Client: An arginine on a helix sits in the middle of this site, offering both a charge and a long aliphatic stem. What are we working with?

Consultant: The target is a BolA family transcriptional regulator from Pseudomonadota, possibly one domain of it, and the binder is an antibody Fv. All structures and binding effects here are inferred by computation, not observed.

Client: The target sequence is MHPDEIKKMIESNIPDSEVVVTGDGRHFEATVISSLFEGMSLLARQRHVYGTLGDNIHNGNIHALSIKAKTPSDRT

The starting design is VH: EVKLVESGGGLVKPGGSLKLSCAASGFTLKRYAMSWIRQTPEKRLEWVATIFALPDFTYYPDSVKGRFTISKDNARNTLYLQMSSLRSGDTALYYCTRLSFTIGAMIVWGQGTTVTVSS VL: DVLMTQTPLSLPVSLGDQASISCRSSQSLLDSNYGNTLEWYLQKPGQSPKLLIYKRSRRVSGVPDRFSGSGSGTDFTLKISRVEAEDLGVYYCFQDNRYYLTFGSGTKLEIK

Consultant: That arginine is R47. Target residues carry no prefix, while H: and L: mark the heavy and light chains, numbered sequentially along each.

Client: The first trial combines H:F52L, L:D96L and L:Y99M. H:F52 packs against L42, L43 and Q46; L:D96 contacts S41 and L43 and forms a salt bridge with R47; L:Y99 makes a backbone hydrogen bond with G39.

Consultant: The set is predicted to impair binding, and no reliable pose emerges. Leucine cannot keep the salt bridge, a plausible cost, but the mutations are not separated.

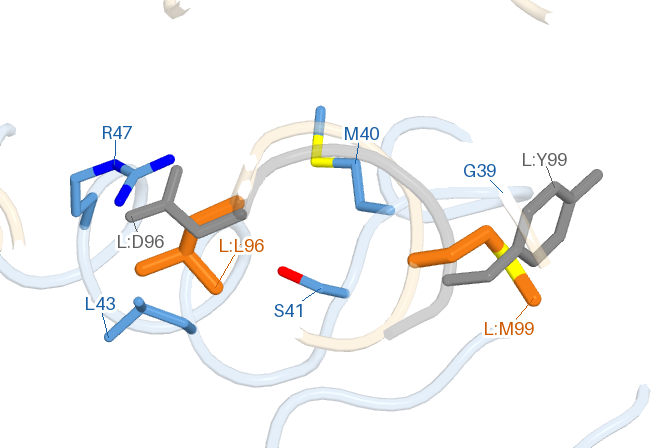
L:D96L and L:Y99M laid onto the earlier pose near G39, S41 and R47, with old side chains gray, new ones orange and target residues blue. In every panel, a dashed line is a polar contact in that particular model; a bond that most other predictions lack is treated as absent in the text.

Client: What about L:R98Y alone? In CDR-L3, the arginine lies against G39 and hydrogen-bonds to its backbone.

Consultant: That variant is predicted to bind much more weakly. Its placement is uncertain, though this design may depend on the arginine's hold on the loop.

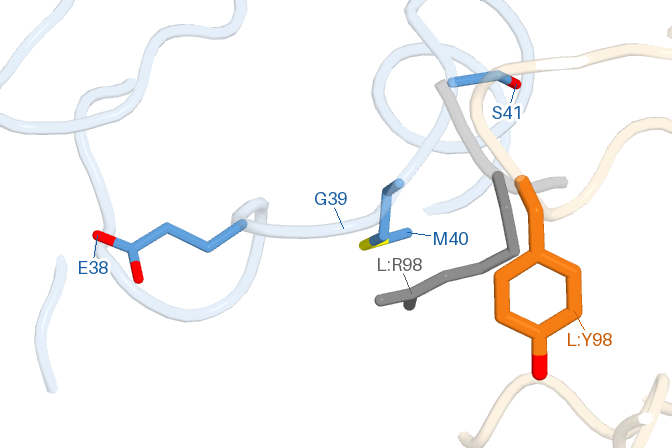
L:R98Y beside E38, G39, M40 and S41.

Client: Next come H:F52S, H:L54F and H:D56N in CDR-H2. H:F52 covers L42, L43 and Q46, H:L54 rests on S66, and H:D56 has no stable contact.

Consultant: Together they are predicted to impair binding severely, again without a trustworthy pose. A small polar serine may cover the target's leucines poorly.

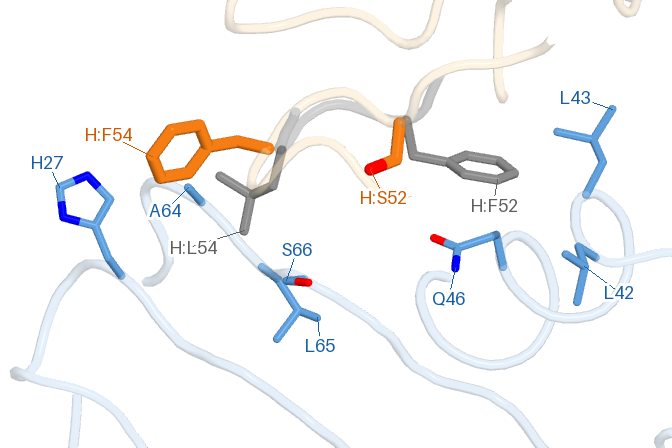
H:L54F and H:F52S laid onto the earlier pose near L42, L43, Q46 and S66.

Client: And H:F52L with H:G104F and L:N97L? H:F52 sits on that same patch, H:G104 in CDR-H3 makes no lasting contact, and L:N97 hydrogen-bonds to R47 and the S41 backbone.

Consultant: This design is predicted to bind far more tightly and becomes the current lead. H:F104 packs against L43, Q46, R47 and Y50, while H:F101 trades Y50 for I57. H:L52 keeps L42 and Q46, and L:L97 keeps only the backbone bond to S41. Covering the helix with an aromatic ring probably helps, although no mutation can take sole credit.

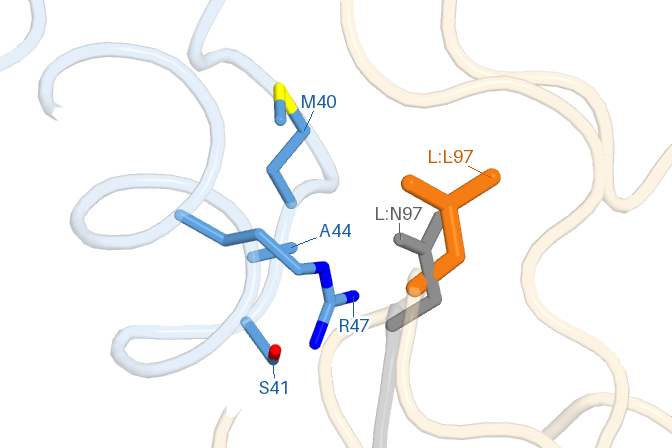
L:N97L near M40, S41, A44 and R47.

Client: What does L:R98Y do in this background, where the arginine only grazes G39, M40 and S41?

Consultant: Here it is predicted to improve binding, so it is carried forward. Tyrosine is just as peripheral, but H:L52 regains L43, and H:L54 adds packing on L65 and a backbone hydrogen bond to Q46. Perhaps the arginine is dispensable once its bond to G39 is gone, and the benefit is indirect.

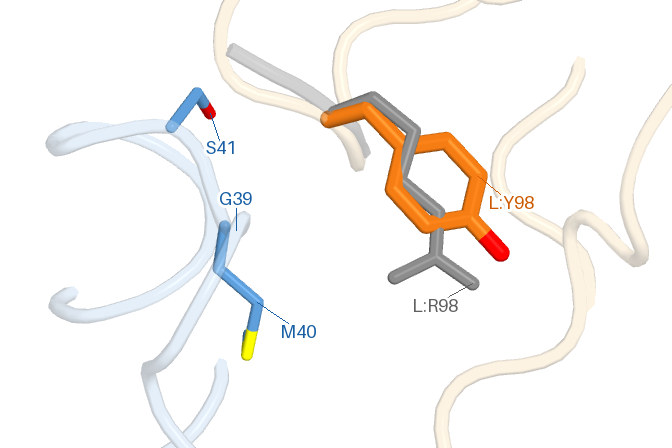
L:R98Y alongside G39, M40 and S41.

Client: Then H:F101W, H:T102L and L:Y34F, where the old residues rest on I57, Y50 and R47, respectively?

Consultant: The variant is predicted to bind much more weakly than the current lead. L:F34 stays on R47, but H:W101 finds no consistent partner and H:L102 lies against H58. Larger side chains may unseat this stretch of CDR-H3.

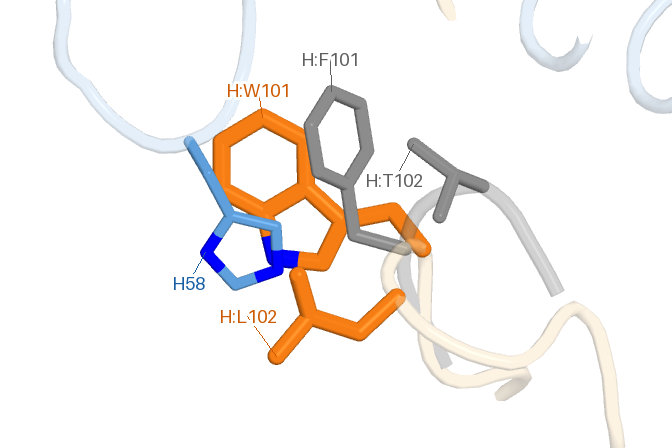
H:T102L and H:F101W near H58, with the old binder laid onto the new pose.

Client: How does L:Y98L fare, given that the tyrosine merely brushes G39, M40 and S41?

Consultant: It is predicted to impair binding. Leucine also stays at the margin, yet H:L52 loses L43, H:L54 its bond to Q46, and H:P55 its contact with K68. The ring may influence how the whole Fv sits.

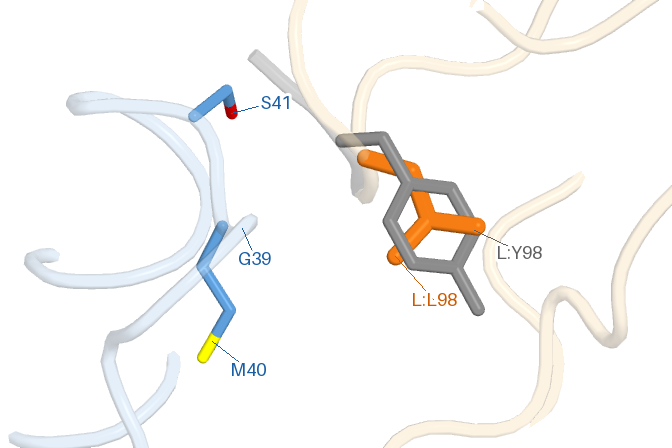
L:Y98L next to G39, M40 and S41.

Client: Consider H:F104G, L:D31V and L:N33G. H:F104 spans L43, Q46, R47 and Y50; both CDR-L1 residues hydrogen-bond to H48, and L:N33 also touches G51.

Consultant: These are predicted to impair binding greatly. H:G104 offers just a backbone bond to R47, L:V31 lies on M40, and L:G33 hardly reaches H48. The aromatic packing and the bonds to H48 vanish together, so either loss could matter.

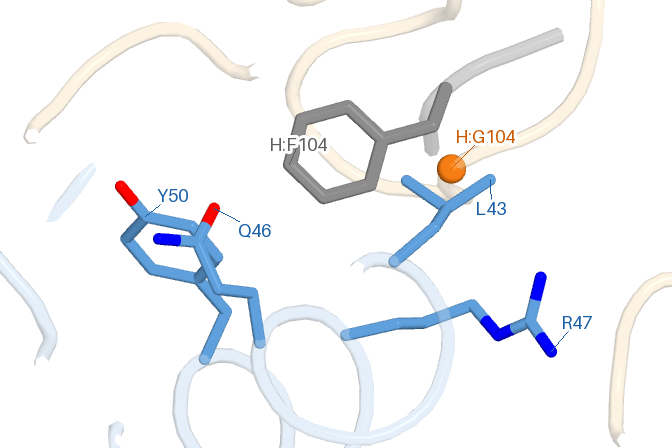
H:F104G against L43, Q46, R47 and Y50.

Client: What about L:D31R, L:Y98L and L:Y99S? L:D31 bonds to H48, L:Y98 skims the G39 loop, and L:Y99 pairs with the G39 backbone.

Consultant: The combination is predicted to bind far more weakly. The pose shifts: L:R31 reaches L36 and the E38 backbone, L:L98 and L:S99 make only glancing contact, and H:L54 leaves Q46, L65 and S66. A long, positive arginine probably cannot replace aspartate at H48, though L:Y98L is already unfavorable alone.

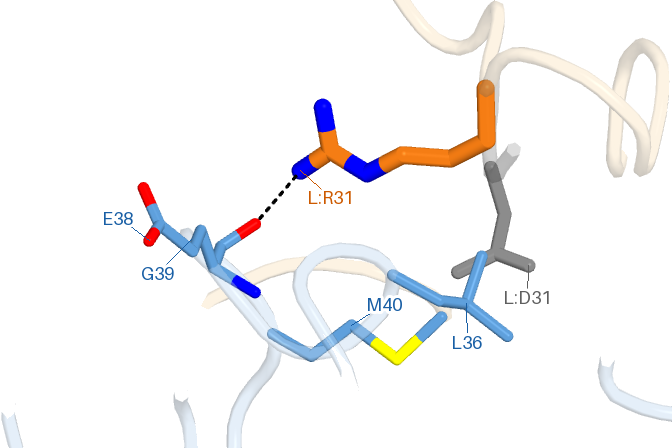
L:D31R near L36, E38, G39 and M40, with the old binder laid onto the new pose.

Client: And L:Y99V by itself? The tyrosine's link to G39 runs through its backbone.

Consultant: Even so, the mutation is predicted to impair binding sharply. Valine keeps that bond and adds packing on G39 and M40, so the contacts do not explain the result.

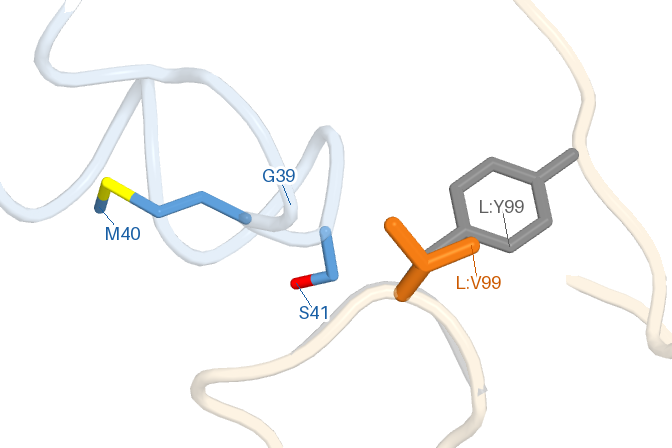
L:Y99V beside G39, M40 and S41.

Client: How about L:Y98N, replacing the tyrosine that lightly touches that loop?

Consultant: It is predicted to bind much more weakly. Asparagine only brushes G39, and L:Y99 gains packing there. Tyrosine outperforms arginine, leucine and asparagine in this background, possibly by shaping CDR-L3, since none makes much direct contact.

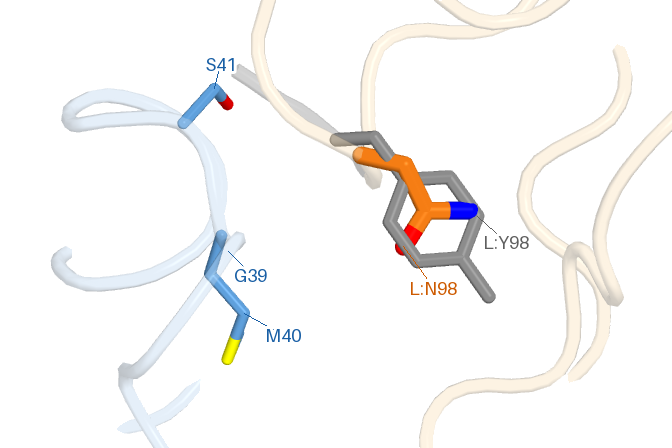
L:Y98N near G39, M40 and S41.

Client: What happens with H:T102I, where the threonine packs against Y50?

Consultant: The change is predicted to impair binding. Isoleucine leaves Y50 and scarcely reaches H58. Leucine also ends up near H58, suggesting that larger hydrophobic side chains fit poorly beside Y50.

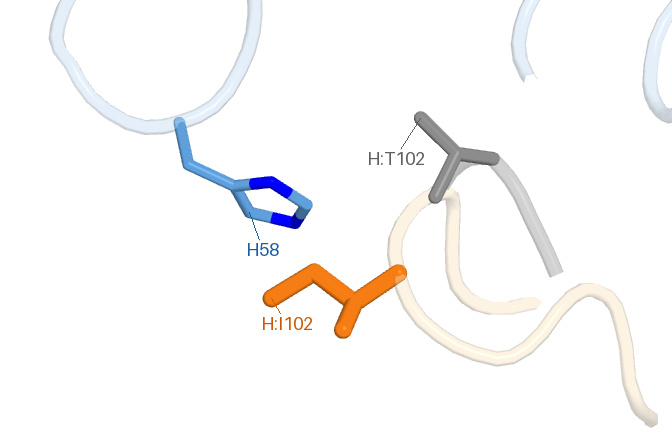
H:T102I near H58, with the old binder laid onto the new pose.

Client: And L:Y34Q? That CDR-L1 tyrosine leans on R47.

Consultant: This variant is predicted to bind more tightly and becomes the current lead. Glutamine keeps the packing and adds a hydrogen bond to the R47 backbone. Its flexible amide probably reaches the carbonyl more easily than tyrosine's hydroxyl can in this pose.

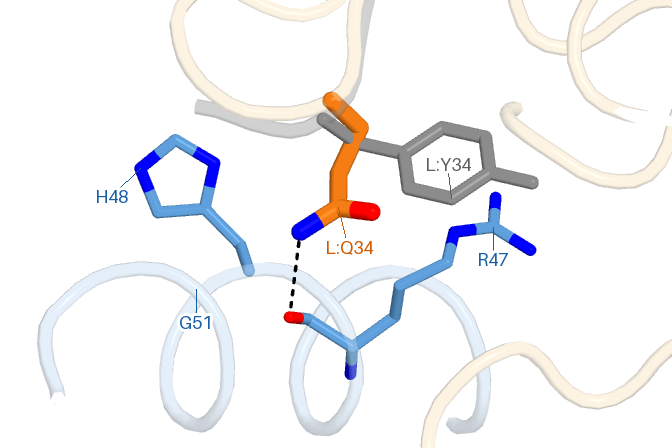
L:Y34Q among R47, H48 and G51.

Client: Now H:F57I, H:F104D and L:D96E. H:F57 packs on K68, H:F104 covers L43, Q46, R47 and Y50, and L:D96 contacts S41, L43 and R47.

Consultant: The trio is predicted to impair binding substantially. Both new acids form salt bridges with R47, but H:D104 loses L43, Q46 and Y50, L:E96 loses L43, and H:I57 leaves K68. Extra charge pairing apparently cannot repay the lost packing.

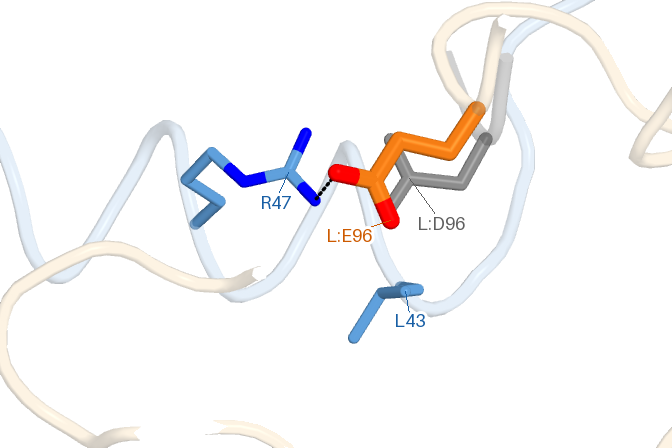
L:D96E beside L43 and R47.

Client: What of H:F57D, H:I103P and L:Y99E? H:F57 rests on K68, while H:I103 and L:Y99 bond through their backbones to R47 and G39, respectively.

Consultant: That design is predicted to bind far more weakly. H:D57 and H:P103 have no persistent contacts, and L:E99 just skims the G39 loop. Proline lacks a backbone NH and restricts the chain, which may disrupt the bond to R47, but all three losses could contribute.

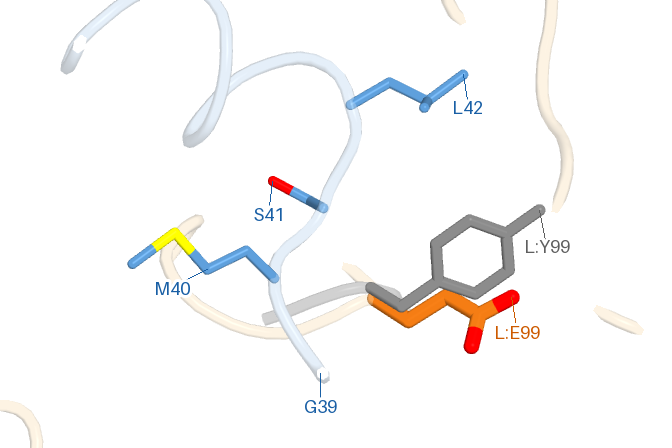
L:Y99E near G39, M40, S41 and L42.

Client: And H:L99Y, L:D31V and L:L97Y? H:L99 grazes L43, L:D31 bonds to H48, and L:L97 pairs with the S41 backbone.

Consultant: They are predicted to impair binding markedly. H:Y99 packs on L43 and bonds to R47, and L:Y97 adds M40 and A44. However, L:V31 loses contact, H:F101 leaves I57, and H:T102 leaves Y50. The added bulk may displace CDR-H3, and valine cannot supply aspartate's hydrogen bond.

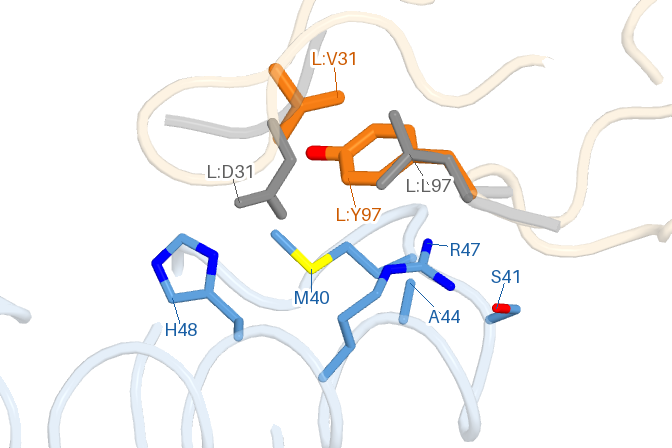
L:L97Y and L:D31V near M40, S41, A44, R47 and H48.

Client: Which design is best overall?

Consultant: The one carrying H:F52L, H:G104F, L:N97L, L:R98Y and L:Y34Q. It is predicted to bind far more tightly than the start, with a confidently modelled interface.

Its sequence is VH: EVKLVESGGGLVKPGGSLKLSCAASGFTLKRYAMSWIRQTPEKRLEWVATILALPDFTYYPDSVKGRFTISKDNARNTLYLQMSSLRSGDTALYYCTRLSFTIFAMIVWGQGTTVTVSS VL: DVLMTQTPLSLPVSLGDQASISCRSSQSLLDSNQGNTLEWYLQKPGQSPKLLIYKRSRRVSGVPDRFSGSGSGTDFTLKISRVEAEDLGVYYCFQDLYYYLTFGSGTKLEIK

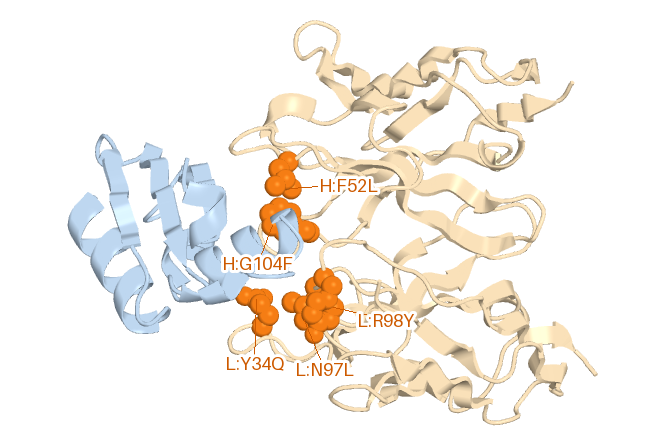
The whole final complex, with the target pale blue, the binder pale orange and side chains that differ from the start as orange spheres.

Client: So what does this target want from a binder?

Consultant: The predictions favor hydrophobic cover on the helix, with H:F104 across L43, Q46, R47 and Y50, and H:L52 and H:Y59 on L42 and L43. Polar partners surround it: L:D96 pairs with R47, L:Q34 and H:I103 bond to that arginine's backbone, and L:D31 and L:N33 hold H48. Backbone bonds tie L:L97 to S41, L:Y99 to G39 and H:L54 to I67, beside H:F57 on K68.

Single mutations support glutamine at L:34, threonine at H:102, tyrosine at L:99 and, once the other changes reshape the interface, tyrosine at L:98. With less certainty, because those mutations come in groups, the predictions argue against trading aromatic packing for charge, removing the partners of H48, and putting proline or further bulk into CDR-H3.